The starting design is an antibody Fv directed at an HMA domain-containing protein from Pseudomonadota. All structures and binding effects described here are computed predictions rather than measurements.

Target: MTTLTIPDMHCGKCRASVEAALRGLEQVRDVCFDAEARLAHVIGDASDPTLIAVLNDIGFDAQIQP

Starting design: VH: QVQLVESGGGVVQPGGSLRLSCAASGFTFSKHSMHWVRQVPGKGLEWVAIIMRNGNQKYYADSVQGRFTISRDNSKKTLFLRMNSLRAEDTAVYYCAKLILLFSSEDYWGQGTLVTVSS VL: DIQMTQSPSTLSASVGDRVTITCRASQGVRTSLAWYQQKPGKAPKLLIYKASSLQSGVPSRFSGSGSGTEFTLTITSLQPEDFATYYCQQYNNGVTFGQGTKVEIK

Predicted structure:
């Protein structure tokens, strides 16, 4: 499980966009969110750079939470 | 038209340092992750490093981890590679690239700049 | 790391031949596989993405197939401009290139 901080995930539309991008990856099995903390919990075998790059492509910065 | 133009290659002794630059034009540089890829003359391609669009997340091949630093200046549309503790096996043509992603079919490559590590 | 192994390393062929190059991944990469052509002194040129999708401007004699761990690039009628080195690249998880296949004149 990889946890991403997504500072610009301010609203439901932002989260929906992030969710669609992450769930569209073949390497991602599941995603759950903590909207108040601006976190996404990603289950699967996508690497950290892969996750960050795909979110960057849809306009969201992301950071891996240790 | 998209252009990536590398510079800063040259001959350097083992243990030395070199800084490569890549000037970008013709696309929105600040929206994309950028890569360095190298190729020993007559040999295959080797991925070296990626930097994310905001410059804060950087990942390296094991062969260069701890010796190379990728960086970018989005206001100047420039990508950099600082190479320290150079070894003979670092001799290669270094390409600046925007590589293909899972949701994208576009890639961009520079012409490459030659780095020779020789005593 | 996902290792990519190409075969053959070198291939001799004549104009008009059908040429097949194989790329194998040490772990599944699904369809996140690209093929590049490179000529001496030039940067790699993208031919195929997503295992089988032809890049804009690439001739239809090039085709790609496969998924998971085994992939094939096929040139159905080799032309003089096709003598080059070909690389596969996975982008499923990080980035890894195959070692290359040189296609030479017989």
């Amino acid at each position: 499980m990889t946890t991403l901080t997504i500072p610009d995930m301010h609203c439901g539309k932002c989260r929906a966009s992030v969710e669609a991008a992450l769930r569209g990856l073949e390497q991602v099995r599941d995603v759950c969110f903590d909207a108040e903390a601006r976190l996404a919990h990603v289950i699967g075998d996508a690497s950290d750079p892969t996750l960050i790059a795909v979110l960057n492509d849809i306009g969201f910065d992301a950071q891996i939470q240790p | 038209q998209v252009q990536l133009v590398e510079s800063g290659g040259g001959v350097v002794q083992p243990g030395g340092s070199l800084r490569l630059s890549c000037a970008a034009s013709g696309f929105t540089f600040s929206k994309h992750s950028m890569h360095w890829v190298r190729q020993v003359p007559g040999k295959g391609l080797e991925w070296v490093a990626i930097i994310m669009r905001n410059g804060n997340q950087k990942y390296y091949a094991d062969s260069v981890q701890g010796r190379f630093t990728i960086s970018r200046d989005n206001s100047k549309k420039t990508l950099f590679l600082r190479m320290n503790s150079l070894r003979a096996e670092d001799t290669a043509v270094y390409y600046c690239a925007k590589l293909i992603l899972l949701f994208s079919s576009e890639d961009y490559w520079g012409q490459g700049t030659l780095v020779t590590v020789s005593s | 790391d996902i290792q990519m192994t190409q075969s053959p390393s070198t291939l001799s062929a004549s104009v008009g031949d059908r040429v097949t190059i194989t790329c194998r991944a040490s772990q599944g990469v699904r369809t996140s596989l690209a093929w590049y052509q490179q000529k001496p002194g030039k940067a790699p040129k993208l031919l195929i993405y997503k295992a089988s999708s032809l890049q804009s401007g690439v001739p239809s004699r090039f085709s790609g197939s496969g998924s998971g761990t085994e992939f094939t690039l096929t040139i159905t009628s080799l032309q003089p401009e096709d003598f080059a080195t070909y690389y596969c690249q996975q982008y499923n998880n990080g980035v890894t290139f195959g070692q290359g296949t040189k296609v030479e004149i017989k």

Binder residues are marked HC (heavy chain) or LC (light chain), and unmarked residues belong to the target. Numbering runs sequentially along each chain.

CDR-H2 lies along the target helix that carries P49, I52, A53 and N56, and reaches D61 in the following loop. CDR-H3 meets A21, L25, V54 and D57, while the light chain hydrogen-bonds to E26, Q27, D45, S47 and T50. Each design is built on and compared with the best so far, called the template.

## Design 1: HC R53K

The HC R53K variant is a drop, predicted to bind the target worse. In CDR-H2, HC R53 forms a salt bridge with D61 and hydrogen-bonds to the backbone of G59. Lysine keeps the salt bridge and the main-chain bond to N56, but loses G59. Arginine's broad guanidinium group can serve several partners at once, which probably matters here.

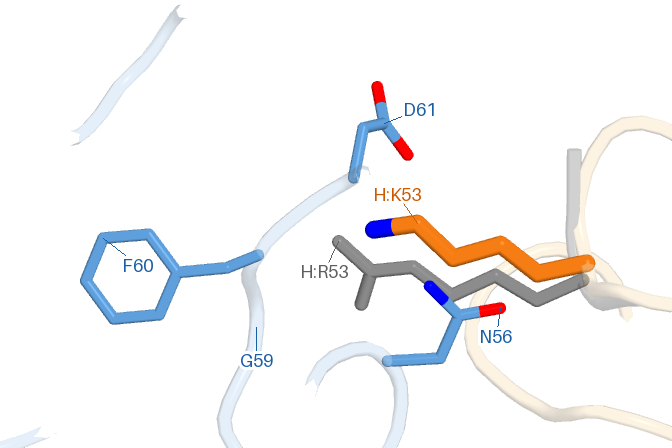
HC R53K is shown with the old side chain in gray, the new one in orange, and target N56, G59, F60 and D61 in blue. Each close-up shows one of several predicted models, with close polar atoms joined by dashes; the description keeps to bonds found in a majority of the models.

## Design 2: HC I50L/LC N92H

HC I50L/LC N92H seems to diminish predicted affinity sharply. In the template, HC I50 of CDR-H2 grazes P49, and LC N92 of CDR-L3 hydrogen-bonds to Q27. The variant cannot be placed reliably on the target, so its contacts are unknown and neither edit can be singled out.

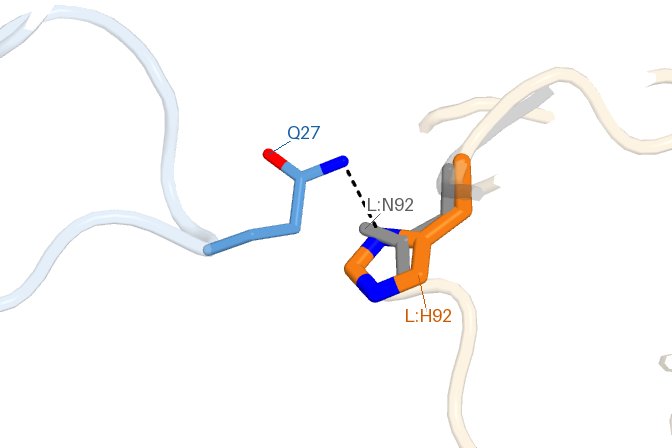
LC N92H is shown beside target Q27.

## Design 3: HC R53L/HC L102I

Computed for HC R53L/HC L102I: much weaker binding, with no dependable binding geometry. Leucine cannot supply the salt bridge or side-chain hydrogen bond of HC R53, a plausible cause. However, isoleucine also reshapes HC L102, the CDR-H3 residue resting against L25.

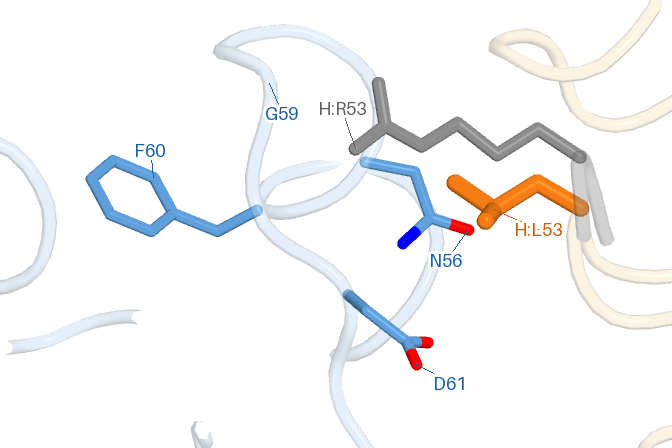
HC R53L is shown with target N56, G59, F60 and D61.

## Design 4: HC M52L

HC M52L is predicted to be highly unfavorable for binding. HC M52 of CDR-H2 lies across P49, I52 and A53, a nonpolar face of the helix, whereas the variant's placement is uncertain. Leucine is also hydrophobic, so the likely problem is shape: its shorter, branched side chain may not follow the surface as flexible methionine does.

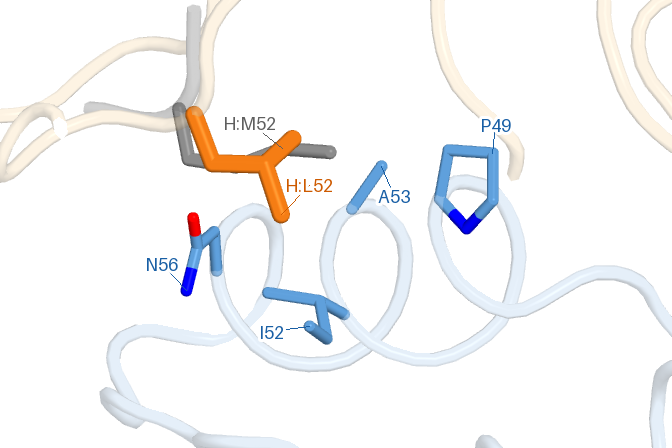
HC M52L is shown with target P49, I52, A53 and N56.

## Design 5: HC S33P/LC V95I

The HC S33P/LC V95I variant is expected to bind much more strongly. In CDR-H1, HC S33 only brushes A53, whereas proline sits against both A53 and N56. Its compact ring may fill a gap and stiffen the loop. LC 95, in CDR-L3, makes no lasting target contact as either residue, and HC Q57 loses its bond to the A62 backbone.

Proline offers the more visible explanation, but the edits are not tested separately. Both enter the template.

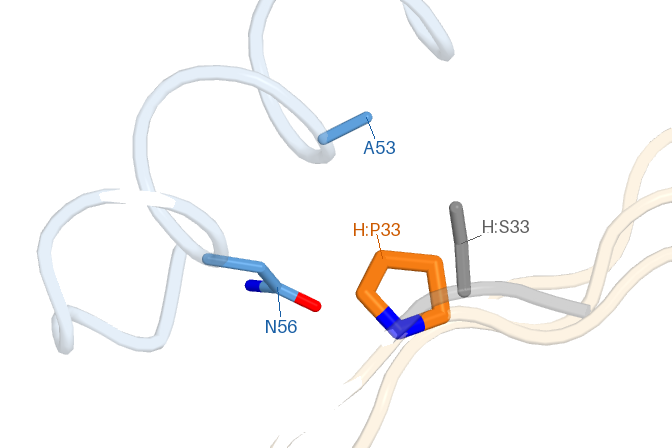
HC S33P is shown with target A53 and N56.

## Design 6: LC N92D

Our calculations indicate that LC N92D strongly disfavors complex formation. In the current template, LC N92 only skims G24 through Q27 and T50. Aspartate gains hydrogen bonds to Q27, while neighboring LC N93 loses one to T50. A negative charge near E26 may cost more than the new bonds return.

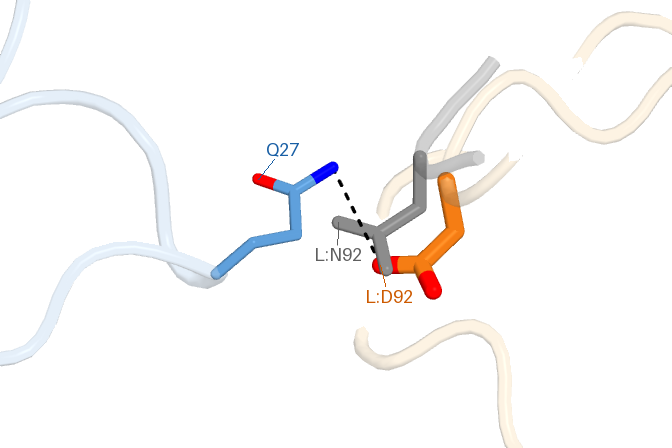
LC N92D is shown beside target Q27, with the old binder overlaid on the new pose.

## Design 7: HC N54H/HC F103W

The HC N54H/HC F103W variant is a drop, expected to bind far worse. In CDR-H2, histidine adds a hydrogen bond to D61, which HC N54 simply rests against. In CDR-H3, tryptophan keeps the A21 and I58 contacts of HC F103 and reaches A20, but loses the main-chain bond to D57. LC N93 also loses its bond to T50. The larger ring may displace the loop, though either edit could be responsible.

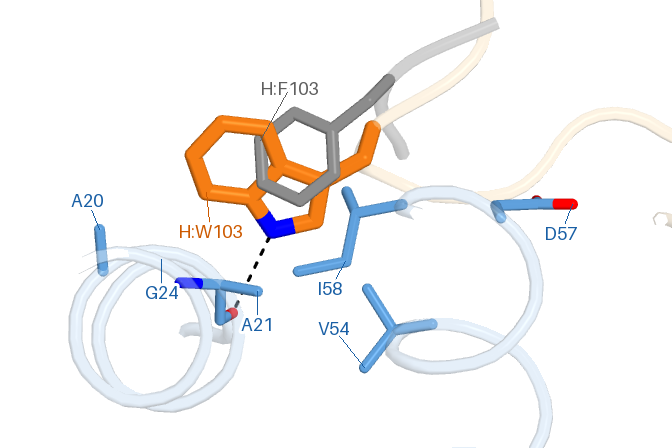
HC F103W is shown with target A20, A21, G24, V54, D57 and I58.

## Design 8: HC M52L

HC M52L, now on the template containing HC P33, seems to diminish modelled affinity greatly. Methionine still covers P49, I52 and A53, and the leucine variant again has no trustworthy pose. The same result on both templates supports a preference for methionine's shape.

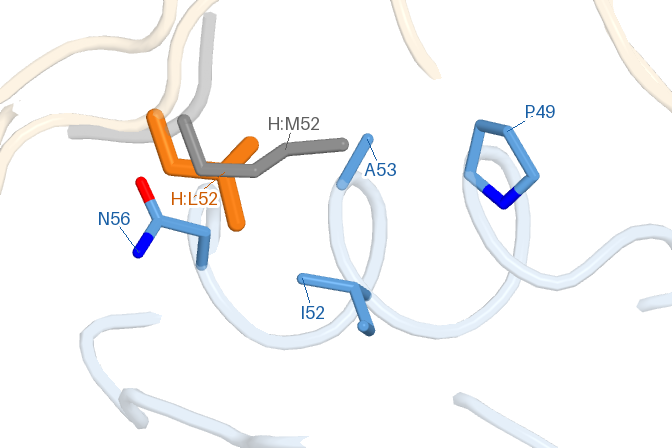
HC M52L is shown against target P49, I52, A53 and N56.

## Design 9: HC N54Y/HC L102V

Computed for HC N54Y/HC L102V: far weaker binding. Tyrosine stays against D61, but adjacent HC R53 loses its salt bridge there and its packing against G59. Valine touches V54 where HC L102 touched G24, and LC R30 loses its main-chain bond to E26. The aromatic ring may crowd the arginine, but the shortened CDR-H3 side chain could contribute too.

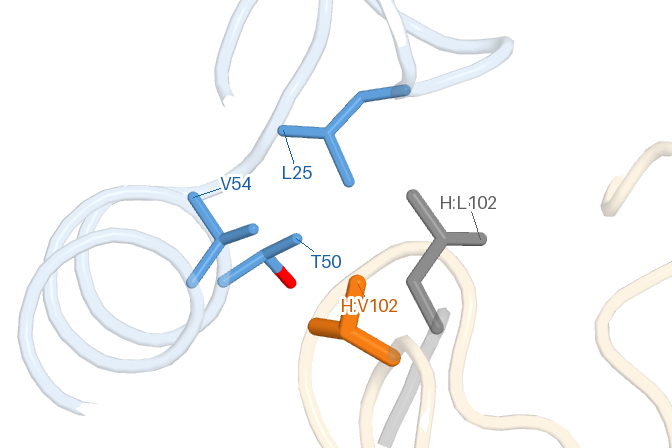
HC L102V is shown with target L25, T50 and V54, with the old binder overlaid on the new pose.

## Design 10: HC Y59T/LC G28S

HC Y59T/LC G28S is predicted to be very unfavorable for binding. HC Y59 of CDR-H2 spreads over D48, P49 and I52, while threonine scarcely reaches P49. In CDR-L1, serine gives up the faint contact of LC G28 with E26 and Q27. HC H32 gains a bond to D57, but HC F103 loses its hold on D57 and I58. Removing the aromatic cover is a likely cost, although it is not isolated.

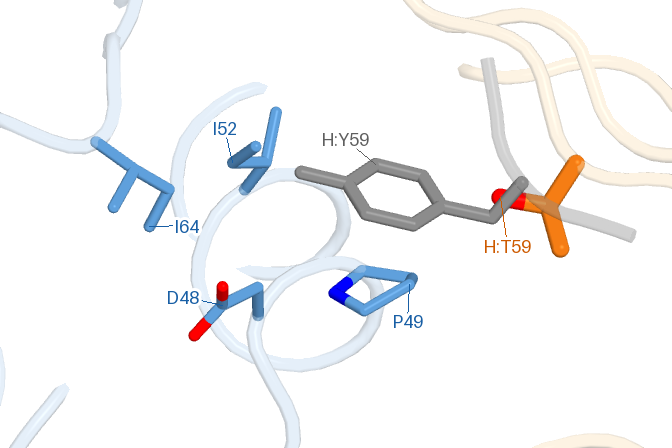
HC Y59T is shown with target D48, P49, I52 and I64.

## Design 11: LC N92G

The LC N92G variant is predicted to bind more strongly. Like the asparagine, glycine makes only glancing contact around L25, Q27 and T50, so no new interaction explains the gain. Removing the side chain may relieve crowding or free the CDR-L3 backbone, consistent with the poor showing of designs carrying histidine or aspartate here. LC G92 joins the template.

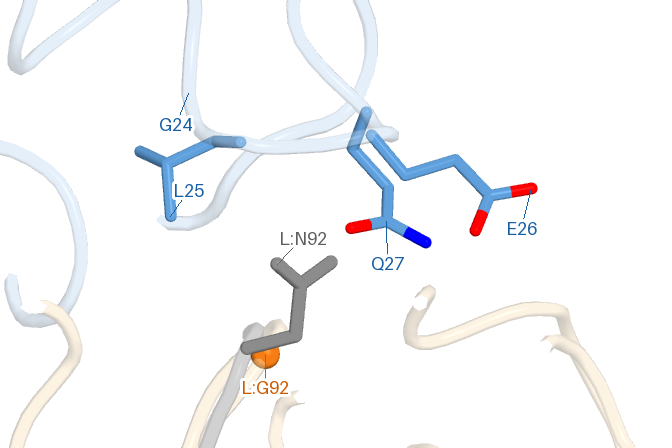
LC N92G is shown with target G24, L25, E26 and Q27.

## Design 12: HC P33L/HC R53N

Our calculations indicate that HC P33L/HC R53N heavily disfavors complex formation. Leucine preserves proline's contacts with A53 and N56. Asparagine hydrogen-bonds to N56 and D61, but lacks arginine's salt bridge and its reach to G59 and F60. HC N54 also leaves D61. Neutral hydrogen bonds may be a poor substitute for arginine, and losing proline's rigidity could add to the penalty.

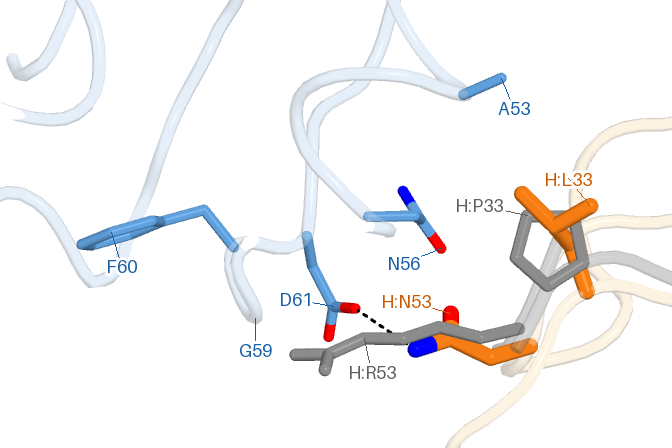
HC R53N and HC P33L are shown with target A53, N56, G59, F60 and D61.

## Design 13: HC Y59D/LC G94L

The HC Y59D/LC G94L variant is a drop, predicted to bind much worse. Aspartate retains only P49 from the tyrosine's footprint and brings a negative charge near D48. In CDR-L3, leucine keeps the main-chain bond of LC G94 to T50 and adds contact with P49, but LC N93 pulls away from D45 and A46. Either disturbance could account for the result.

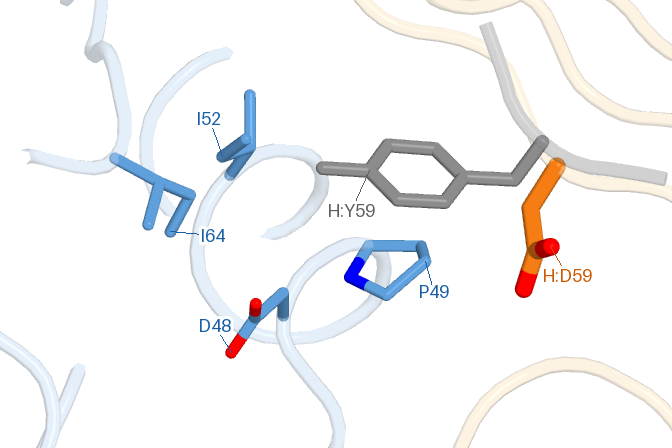
HC Y59D is shown with target D48, P49, I52 and I64.

## Design 14: HC D107N

HC D107N seems to leave computed affinity about intact. This CDR-H3 position has no persistent target contact with either side chain. Nearby HC S104 gains a hydrogen bond to D57, without a clear predicted benefit, so the template is unchanged.

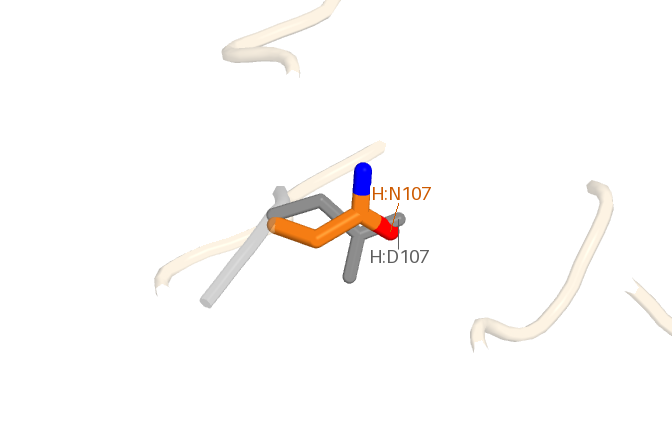
HC D107N is shown with no target residue close enough to draw.

## Design 15: HC P33N/LC G92N

Computed for HC P33N/LC G92N: much weaker binding. HC N33 hydrogen-bonds to N56 but gives up proline's contact with A53, and HC R53 loses its own main-chain bond to N56. LC N92 bonds to Q27, while LC V29 loses its bond to E26. The new polar contacts appear to come at the expense of existing ones. Undoing the glycine edit probably explains part of the decline.

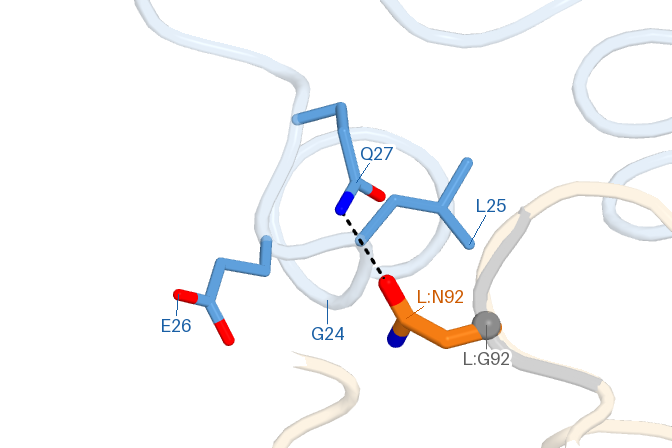
LC G92N is shown with target G24, L25, E26 and Q27.

## Design 16: HC R53K

HC R53K is predicted to be unfavorable for binding on this template too. Lysine again holds N56 and D61, but loses the contacts with G59 and F60. Positive charge alone appears insufficient, which points to arginine's grip on the loop backbone.

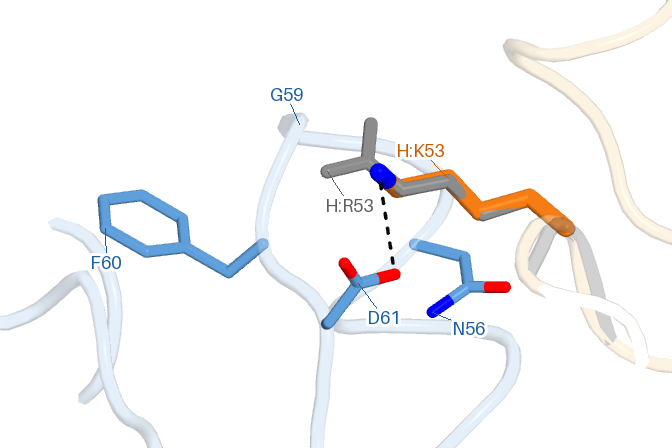
HC R53K is shown against target N56, G59, F60 and D61.

## Design 17: HC Y59D/HC L101V

The HC Y59D/HC L101V variant is expected to bind far less strongly. Aspartate again loses D48 and I52. In CDR-H3, HC L101 spans A53 and D57, whereas valine reaches only D57, and HC N54 also slips off D61. Both edits reduce coverage of the same helix, so they may share the cost.

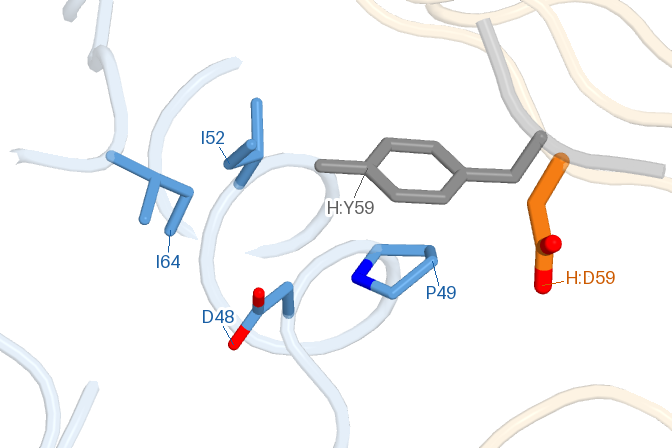
HC Y59D is shown against target D48, P49, I52 and I64.

## Design 18: HC I100P/HC D107N

Our calculations indicate that HC I100P/HC D107N favors complex formation. Neither CDR-H3 position holds a steady contact with the target, before or after. The residues between them, however, close in on D57: HC L102 adds a main-chain hydrogen bond, HC F103 leans against it, and HC S104 bonds to it.

HC D107N alone gave the serine bond and no clear predicted gain. That points to proline, by itself or together with the asparagine, perhaps holding the loop in a suitable shape. Both edits are kept.

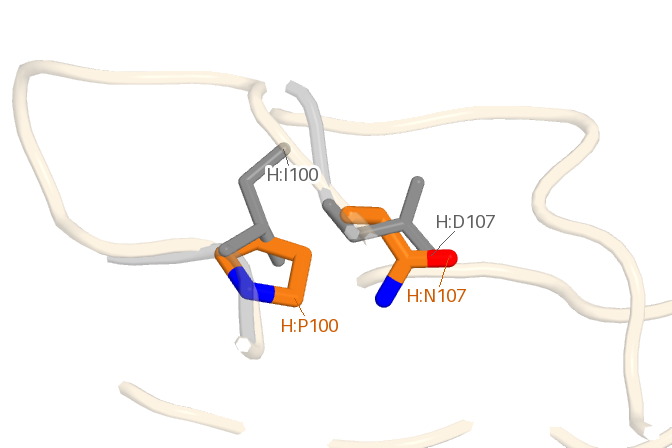
HC I100P and HC D107N are shown with no target residue close enough to draw.

## The resulting design

Design 18 is the best overall and is predicted to bind far better than the start, with a confidently modelled interface. It carries HC S33P/HC I100P/HC D107N and LC N92G/LC V95I.

Final design: VH: QVQLVESGGGVVQPGGSLRLSCAASGFTFSKHPMHWVRQVPGKGLEWVAIIMRNGNQKYYADSVQGRFTISRDNSKKTLFLRMNSLRAEDTAVYYCAKLPLLFSSENYWGQGTLVTVSS VL: DIQMTQSPSTLSASVGDRVTITCRASQGVRTSLAWYQQKPGKAPKLLIYKASSLQSGVPSRFSGSGSGTEFTLTITSLQPEDFATYYCQQYGNGITFGQGTKVEIK

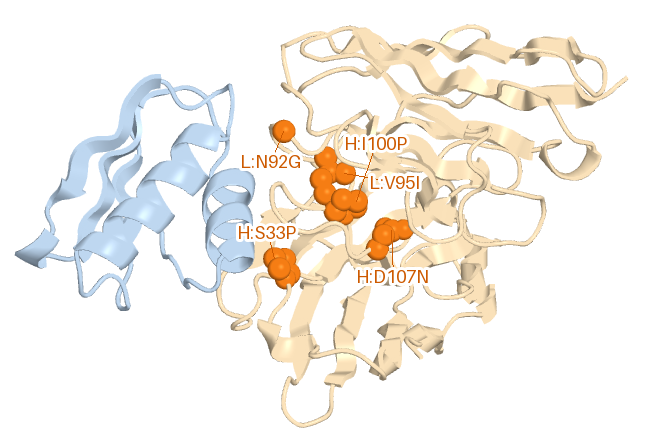
The whole final complex is shown with the target in pale blue, the binder in pale orange, and side chains that differ from the start as orange spheres.

## What this target wants

The predictions favor close coverage of the helix from D48 to I58. That means flexible methionine at HC 52, aromatic tyrosine at HC 59 and compact proline at HC 33. Beyond the helix, they favor arginine at HC 53, which both pairs with D61 and bonds to the G59 backbone. The evidence is firmest for HC 52 and HC 53, where edits were made alone.

In CDR-H3, the best model keeps hydrophobic HC L101, HC L102 and HC F103 against the helices and surrounds D57 with hydrogen bonds, with HC P100 possibly shaping the loop. In the light chain, glycine is favored at LC 92, while LC R30, LC N93 and LC G94 bond to the target's backbone and polar residues.

The predictions argue against leucine at HC 52, lysine at HC 53 and aspartate at LC 92. Paired edits also suggest avoiding small or acidic residues at HC 59 and extra bulk at HC 54, HC 103 or LC 94. An added hydrogen bond is an unreliable guide here, since the favored designs appear to refine fit and loop shape while preserving the main contacts.